The target is an mRNA interferase, with the sequence: MNVKRGDVFFADLSPVVGSEQGGTRPVLIIQNDIGNRFSPTVIIAAITAQIQKAKLPTHVEINAEKYGFERDSVILLEQVRTIDKSRLTDRITQLDHAVMEKVDGALMISLGLVKF

The starting minibinder has the sequence: SKEEKEQIKEAIESLYEYFKSDPEQGAKVTIAVVSVLVDFYGDPDLDKFLKAARKARKDFKAFEKAFKKILKKLD

This is the structural model for those sequences.
């Protein structure tokens, strides 16, 4: 399976515990491409439909029309997981550089690499 | 709000310190982080800073000037 950073796949995230995002859902590949090429695992961020007003600085919006999603969605850079590549099913799309730049910023915030 | 301005100020100060230690990487990190913060806060001074930062690119004197300008406005 050819996986690149910025790809959006469907993935089966079950089972989960507590407030973890579960079920089959879109995920964004955030792992570097050396890891994507050579590791049996990938690092992902969960994607959910945009349904709430309250936000975190770790949320990055995806416009449905521009990126071919059925609904406007949000990448949750605080919902980061390592998963086996076998959990990935269909590739949906790849996000462009503009979105991935915001993803990079949100990851730095989420991981405490930038002080608040 | 006053609280939001203080949060923005702390973030910009942190980014500026990183920029001073490593201008090339700090510029890239600043653009990435501030592009998210513009969306989150909706602050017009932060948006102006982002535009100035993107225009500066690898002109680190111009980039530093943009930092000093926004920090003065947040003070």

All structures and changes in binding described here are computed predictions, and none has been confirmed by experiment.

The first variant combines the binder substitutions Asp39→Gln and Tyr41→Val, and is inferior to the starting design by the score. Both lie in helix 2, where Asp39 forms a salt bridge with target Lys102 and Tyr41 grazes target Phe116. The variant cannot be placed on the target with confidence. Losing either the negative charge or the aromatic ring could be responsible, and the starting sequence remains the working design.

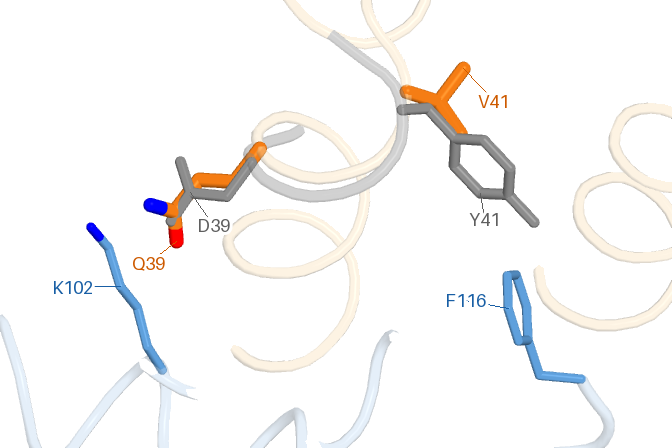
Binder substitutions Asp39→Gln and Tyr41→Val are shown near target Lys102 and Phe116, with old side chains in gray, new ones in orange and target residues in blue. Each close-up shows one of several predicted models, with close polar atoms joined by dashes; some don't hold up in repeat predictions, and the text doesn't count them.

Glu10→Lys, in helix 1, is predicted to boost binding. The glutamate only brushes target Lys115 and Phe116, whereas the lysine rests against Phe116. Binder Tyr18 also gains contact with target Leu113 and a hydrogen bond to its backbone. Lysine's longer aliphatic stem probably suits the aromatic ring, and its charge may complement the carboxylate at the end of the target chain. Lys10 enters the working design.

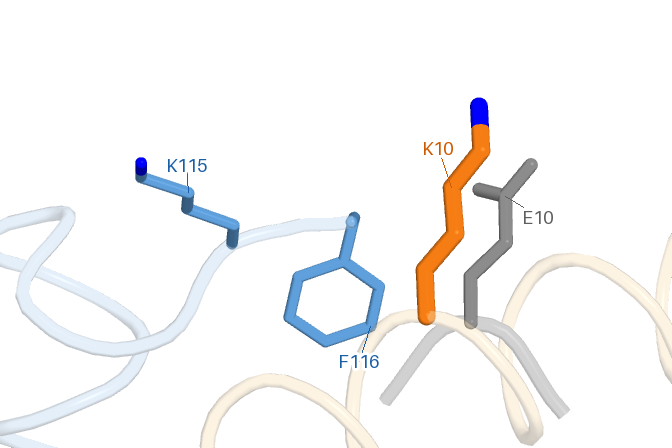
The binder's Glu10→Lys is shown beside target Lys115 and Phe116.

The helix 2 pair Ala27→Thr and Ser35→Glu is strongly disfavored by the calculation. Ala27 has no persistent target contact, while Ser35 lies at the fringe of target Glu101 and Lys102. No reliable complex emerges for the variant. A glutamate at position 35 might be repelled by target Glu101, or the branched threonine might strain the helix, but their effects cannot be separated. Neither is kept.

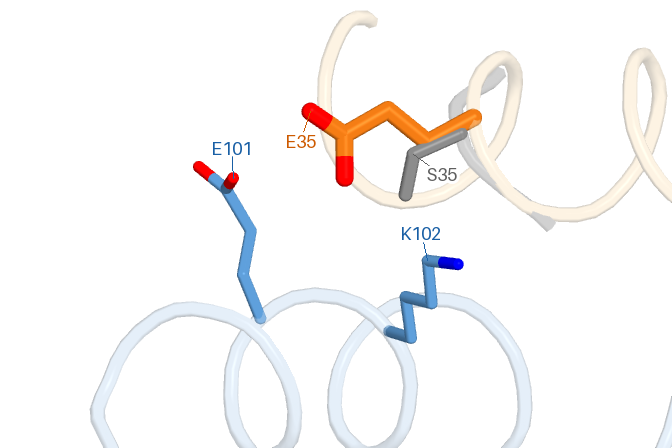
Ser35→Glu on the binder is shown with target Glu101 and Lys102.

Phe40→Leu, also in helix 2, is predicted to diminish binding. The phenylalanine lies against a target loop at Lys55, Leu56 and Pro57, and with leucine the binder's placement becomes uncertain. Since leucine is also hydrophobic, the result suggests that this loop prefers the size and flat face of a ring. The working design retains Phe40.

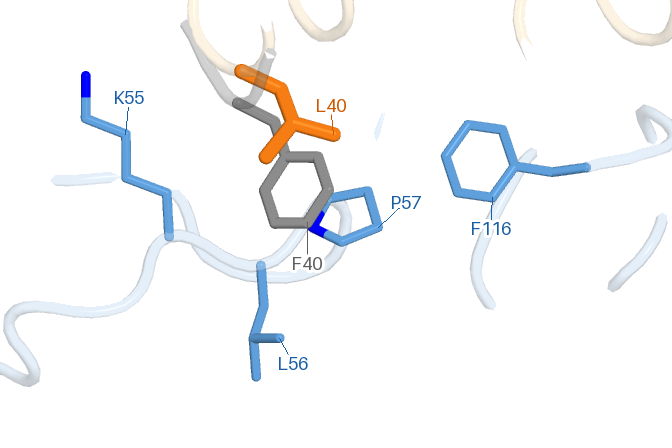
The binder's Phe40→Leu is shown among target Lys55, Leu56, Pro57 and Phe116.

A variant carrying Ser14→Ile and Tyr41→Phe is far inferior by the score. Ser14, in helix 1, contacts target Lys115 and hydrogen-bonds to its backbone, while Tyr41 makes only marginal contact with target Phe116. Both substitutions remove a hydroxyl, and the variant has no dependable binding geometry. Isoleucine's inability to form a side-chain hydrogen bond is a plausible cause, though the change at position 41 may contribute. The pair is discarded.

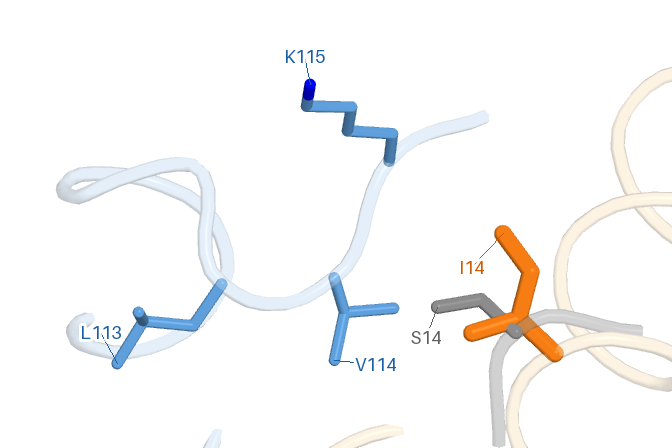
Ser14→Ile on the binder is shown next to target Leu113, Val114 and Lys115.

Ile31→Asn, in helix 2, is predicted to be harmless but brings no clear gain. Both side chains just reach target Glu101. That a polar amide can replace a hydrophobic group suggests that Ile31 contributes little to the interface. The working design stays as it is.

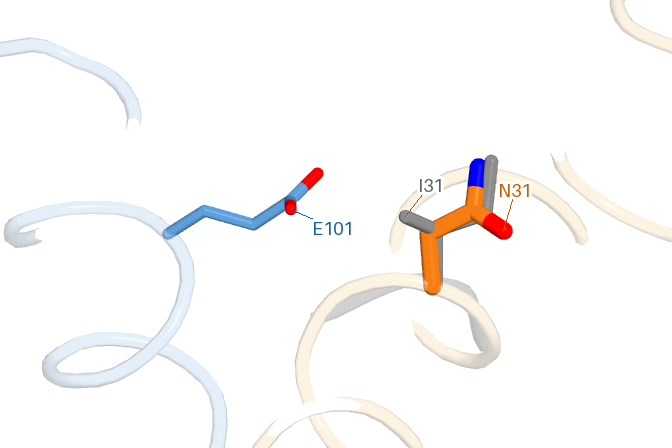
The binder's Ile31→Asn is shown near target Glu101.

Together, Ala32→Leu and Phe40→Gln are predicted to be very harmful. Ala32, in helix 2, fits against Glu101 and Asp104 of a target helix, while Phe40 covers the target loop from Lys55 to Pro57. The variant cannot be positioned reliably and is set aside. Leucine may be too large for a space occupied by a methyl group, and glutamine offers the loop a flexible amide in place of a ring.

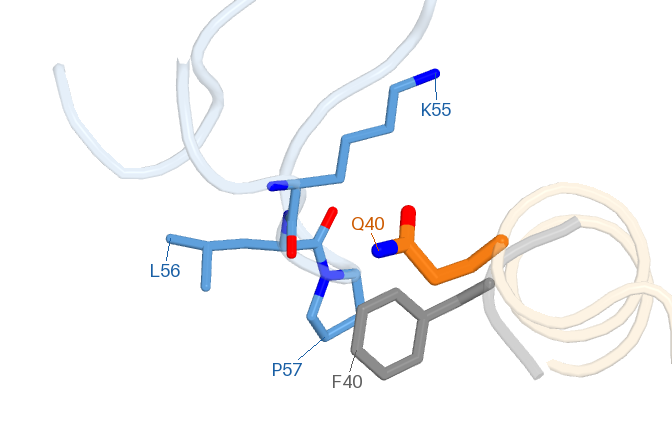
Phe40→Gln, one substitution of the binder pair, is shown with target Lys55, Leu56 and Pro57.

On its own, Phe40→Gln is disfavored by the calculation. The ring that meets target Lys55, Leu56 and Pro57 is gone, and the modelled complex is again uncertain, consistent with an aromatic preference here. The penalty is smaller than that of the preceding pair, which suggests that Ala32→Leu adds harm in that combination. Phe40 stays.

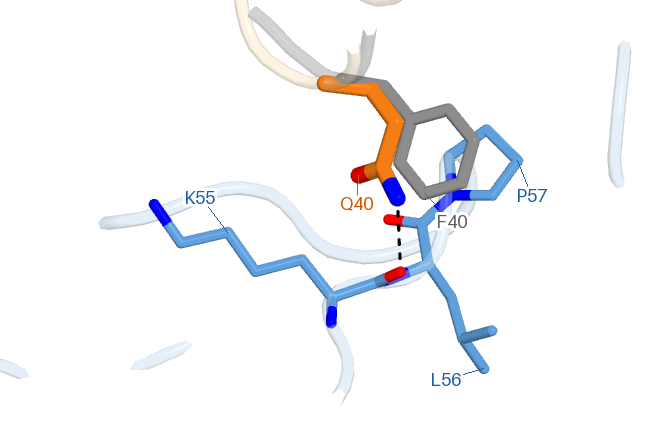
The single binder substitution Phe40→Gln is shown against target Lys55, Leu56 and Pro57.

Val33→Asn with Leu37→Met is predicted to diminish binding sharply. These residues sit one turn apart in helix 2, with Val33 against target Gly105, Met108, Ile109 and Val114, and Leu37 against target Ile109 and Phe116. No trustworthy arrangement is found for the variant, which is dropped. Burying an amide in this nonpolar patch is probably costly, although the more flexible methionine may share the responsibility.

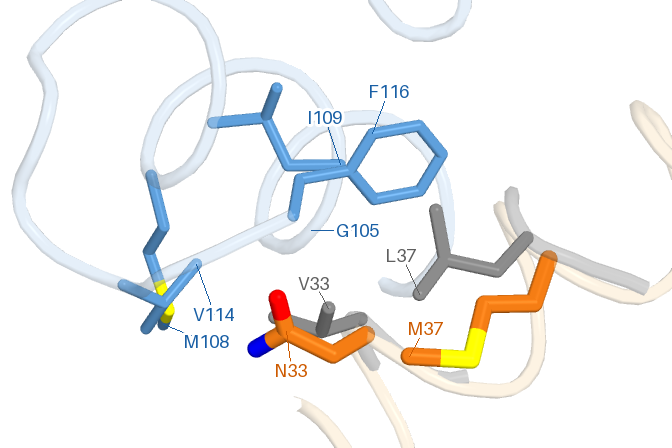
The binder's Val33→Asn and Leu37→Met are shown with target Gly105, Met108, Ile109, Val114 and Phe116.

The combination of Val36→Leu and Phe40→Glu is greatly inferior by the score. Val36, in helix 2, nestles among target Pro57, Lys102, Gly105, Ala106 and Ile109, next to the loop that binder Phe40 covers. The variant's contacts cannot be assigned with confidence. Leucine may overfill this close-fitting site, and glutamate would put a charge beside nonpolar target Leu56 and Pro57. Neither is carried forward.

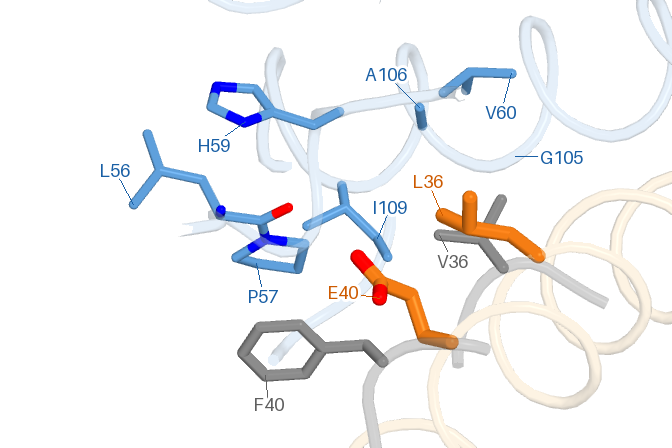
Val36→Leu and Phe40→Glu on the binder are shown with target Leu56, Pro57, His59, Val60, Gly105, Ala106 and Ile109.

Gln7→Arg, in helix 1, is predicted to be helpful. Old and new side chains alike skim target Phe116, and binder Val33 loses its contact with target Val114, so the contacts do not explain the gain. One possibility is that, as with binder Lys10, positive charge is welcome near the target's C-terminus. Arg7 joins the working design.

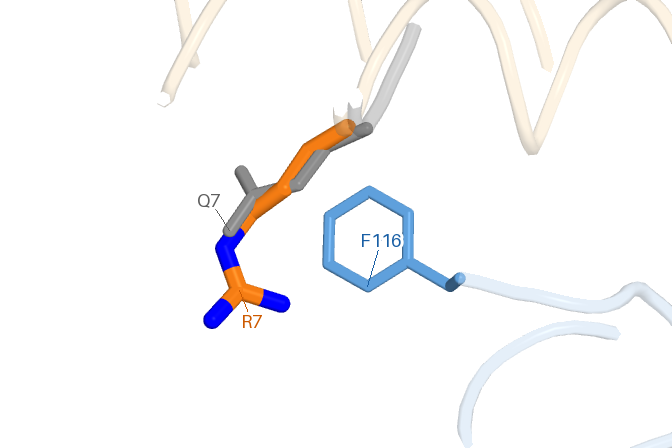
The binder's Gln7→Arg is shown beside target Phe116.

In helix 4, Ala66→Leu and Phe67→Met give a variant that is superior by the score. Neither position makes lasting contact with the target before or after the change. Any benefit is presumably indirect, perhaps through the packing of the binder's own helices, and cannot be credited to one substitution. Both are adopted.

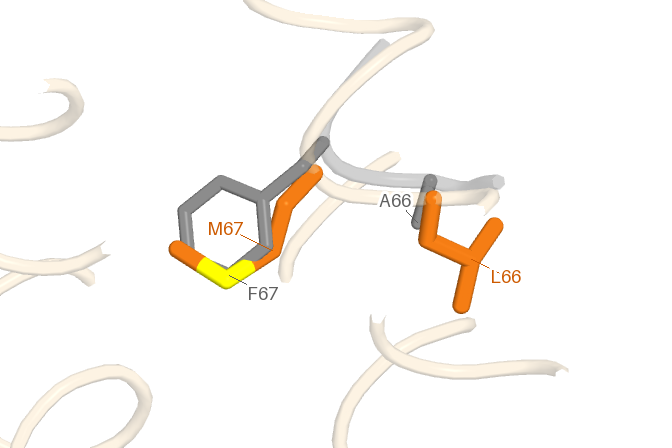
Ala66→Leu and Phe67→Met are shown on the binder, with no target residue close enough to be drawn.

Val33→Ile is predicted to be severely harmful. In the working design, this valine sits against target Gly105, Met108 and Ile109, and with isoleucine the binder no longer finds a well-defined position. The substitution preserves hydrophobicity and adds just one carbon. Target Gly105, having no side chain, probably lets the helices approach so closely that even this addition is hard to accommodate. Val33 is retained.

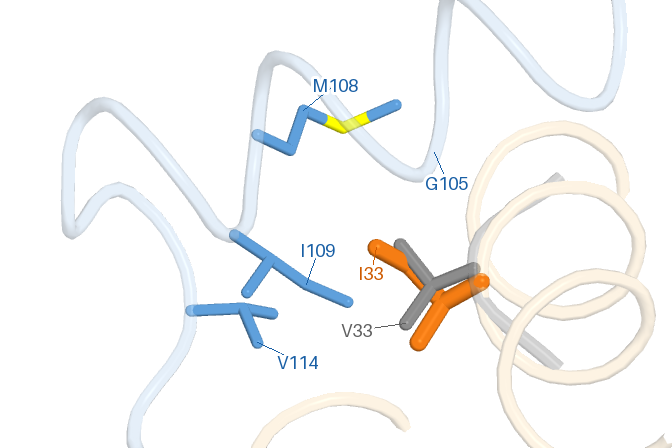
The binder's Val33→Ile is shown among target Gly105, Met108, Ile109 and Val114.

The helix 2 substitutions Val29→Ala and Ile31→Leu are jointly favored by the calculation. Alanine keeps the valine's contact with target Met108, and leucine, like isoleucine, only grazes target Glu101. Binder Tyr18 meanwhile loses its contacts with target Met108 and Leu113, including the hydrogen bond, so the contacts offer no clear reason for the improvement. Each substitution replaces a β-branched residue with a better helix former, which may stabilize helix 2. Both pass into the working design.

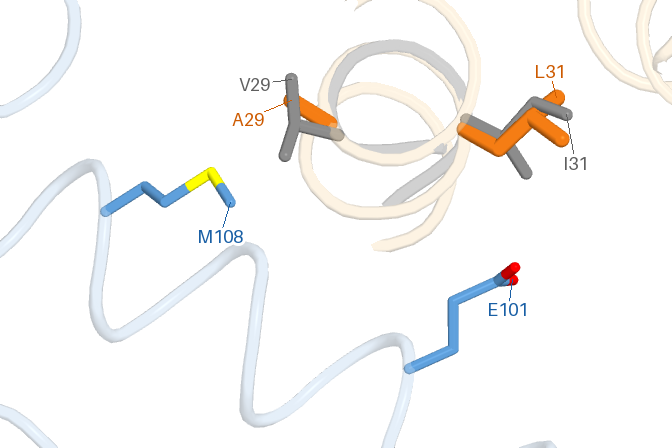
Val29→Ala and Ile31→Leu on the binder are shown with target Glu101 and Met108.

The Leu31→Arg variant is inferior by the score. Arginine remains at the edge of target Glu101, as leucine does, and forms no salt bridge despite the opposite charges. The contacts leave the decline unexplained, although repulsion from binder Arg54, which pairs with that glutamate, is conceivable. Leu31 stays in place.

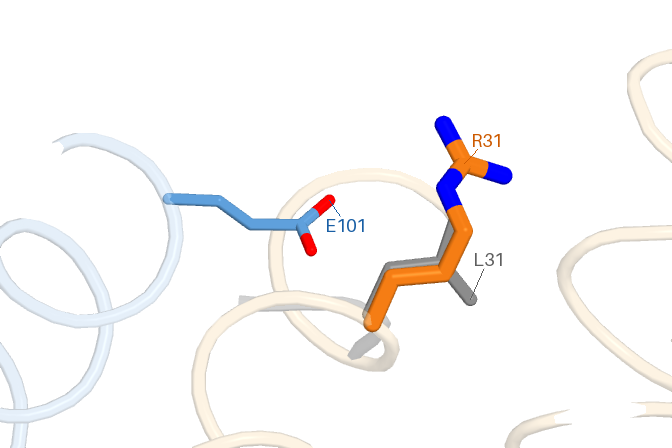
The binder's Leu31→Arg is shown near target Glu101.

Tyr18→Lys, in helix 1, is predicted to diminish binding greatly. The tyrosine has no stable target contact in the working design, and the lysine makes only a glancing one with target Leu113. Elsewhere, binder Leu37 gains contact with target Ile109, while binder Tyr41 loses contact with target Phe116. These shifts suggest that the ring helps hold the binder's helices in position, though they do not clearly account for so large an effect. Tyr18 is kept.

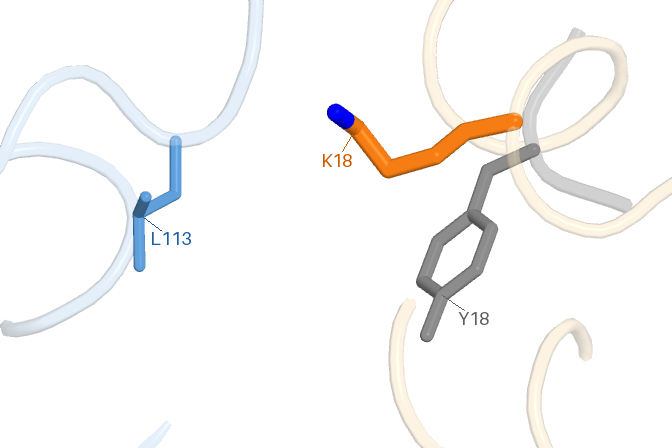
Tyr18→Lys on the binder is shown beside target Leu113.

The best design overall carries Gln7→Arg, Glu10→Lys, Val29→Ala, Ile31→Leu, Ala66→Leu and Phe67→Met. It is far superior to the starting design by the score, and its interface is predicted with confidence. Its sequence is: SKEEKERIKKAIESLYEYFKSDPEQGAKATLAVVSVLVDFYGDPDLDKFLKAARKARKDFKAFEKLMKKILKKLD

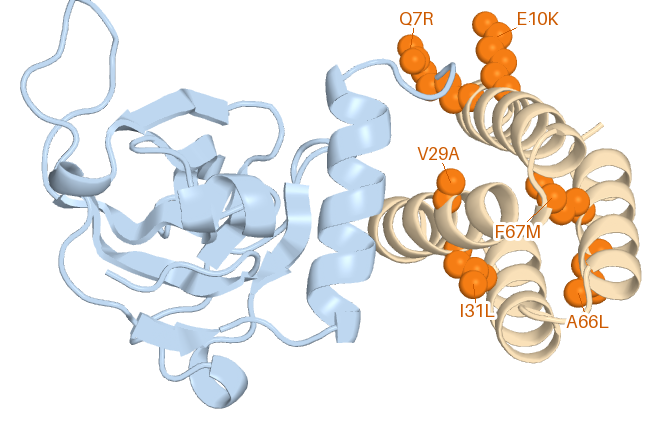
The whole final complex is shown with the target in pale blue, the binder in pale orange and the side chains that differ from the start as orange spheres.

For this target, the predictions favor a binder helix that lays compact nonpolar side chains along the target helix from Glu101 to Ile109. Binder Ala29, Ala32, Val33 and Val36 fill this role. Beside them, an aromatic residue at binder position 40 is preferred for the target loop from Ala54 to Pro57. Salt bridges flank this core, from binder Asp39 to target Lys102 and from binder Arg54 to target Glu101, although neither is tested in isolation.

The target's C-terminal tail supplies the rest of the modelled interface. Binder Arg7, Leu37 and Tyr41 meet target Phe116, binder Ser14 and Leu15 meet target Val114, and binder Ala11 and Ser14 hydrogen-bond to the backbone of target Lys115. The predictions favor long, positively charged side chains at binder positions 7 and 10. They also favor Ala29 with Leu31, Leu66 with Met67, and keeping Tyr18, possibly because these support the binder's fold.

The calculation disfavors even the small enlargement of Val33 to isoleucine, the replacement of Phe40 by leucine or glutamine, lysine at position 18 and arginine at position 31. On the less direct evidence of paired substitutions, it also argues against extra bulk at binder positions 32 and 36, a polar residue at 33, an acid at 35 or 40, and the loss of the Ser14 hydroxyl or the Asp39 charge.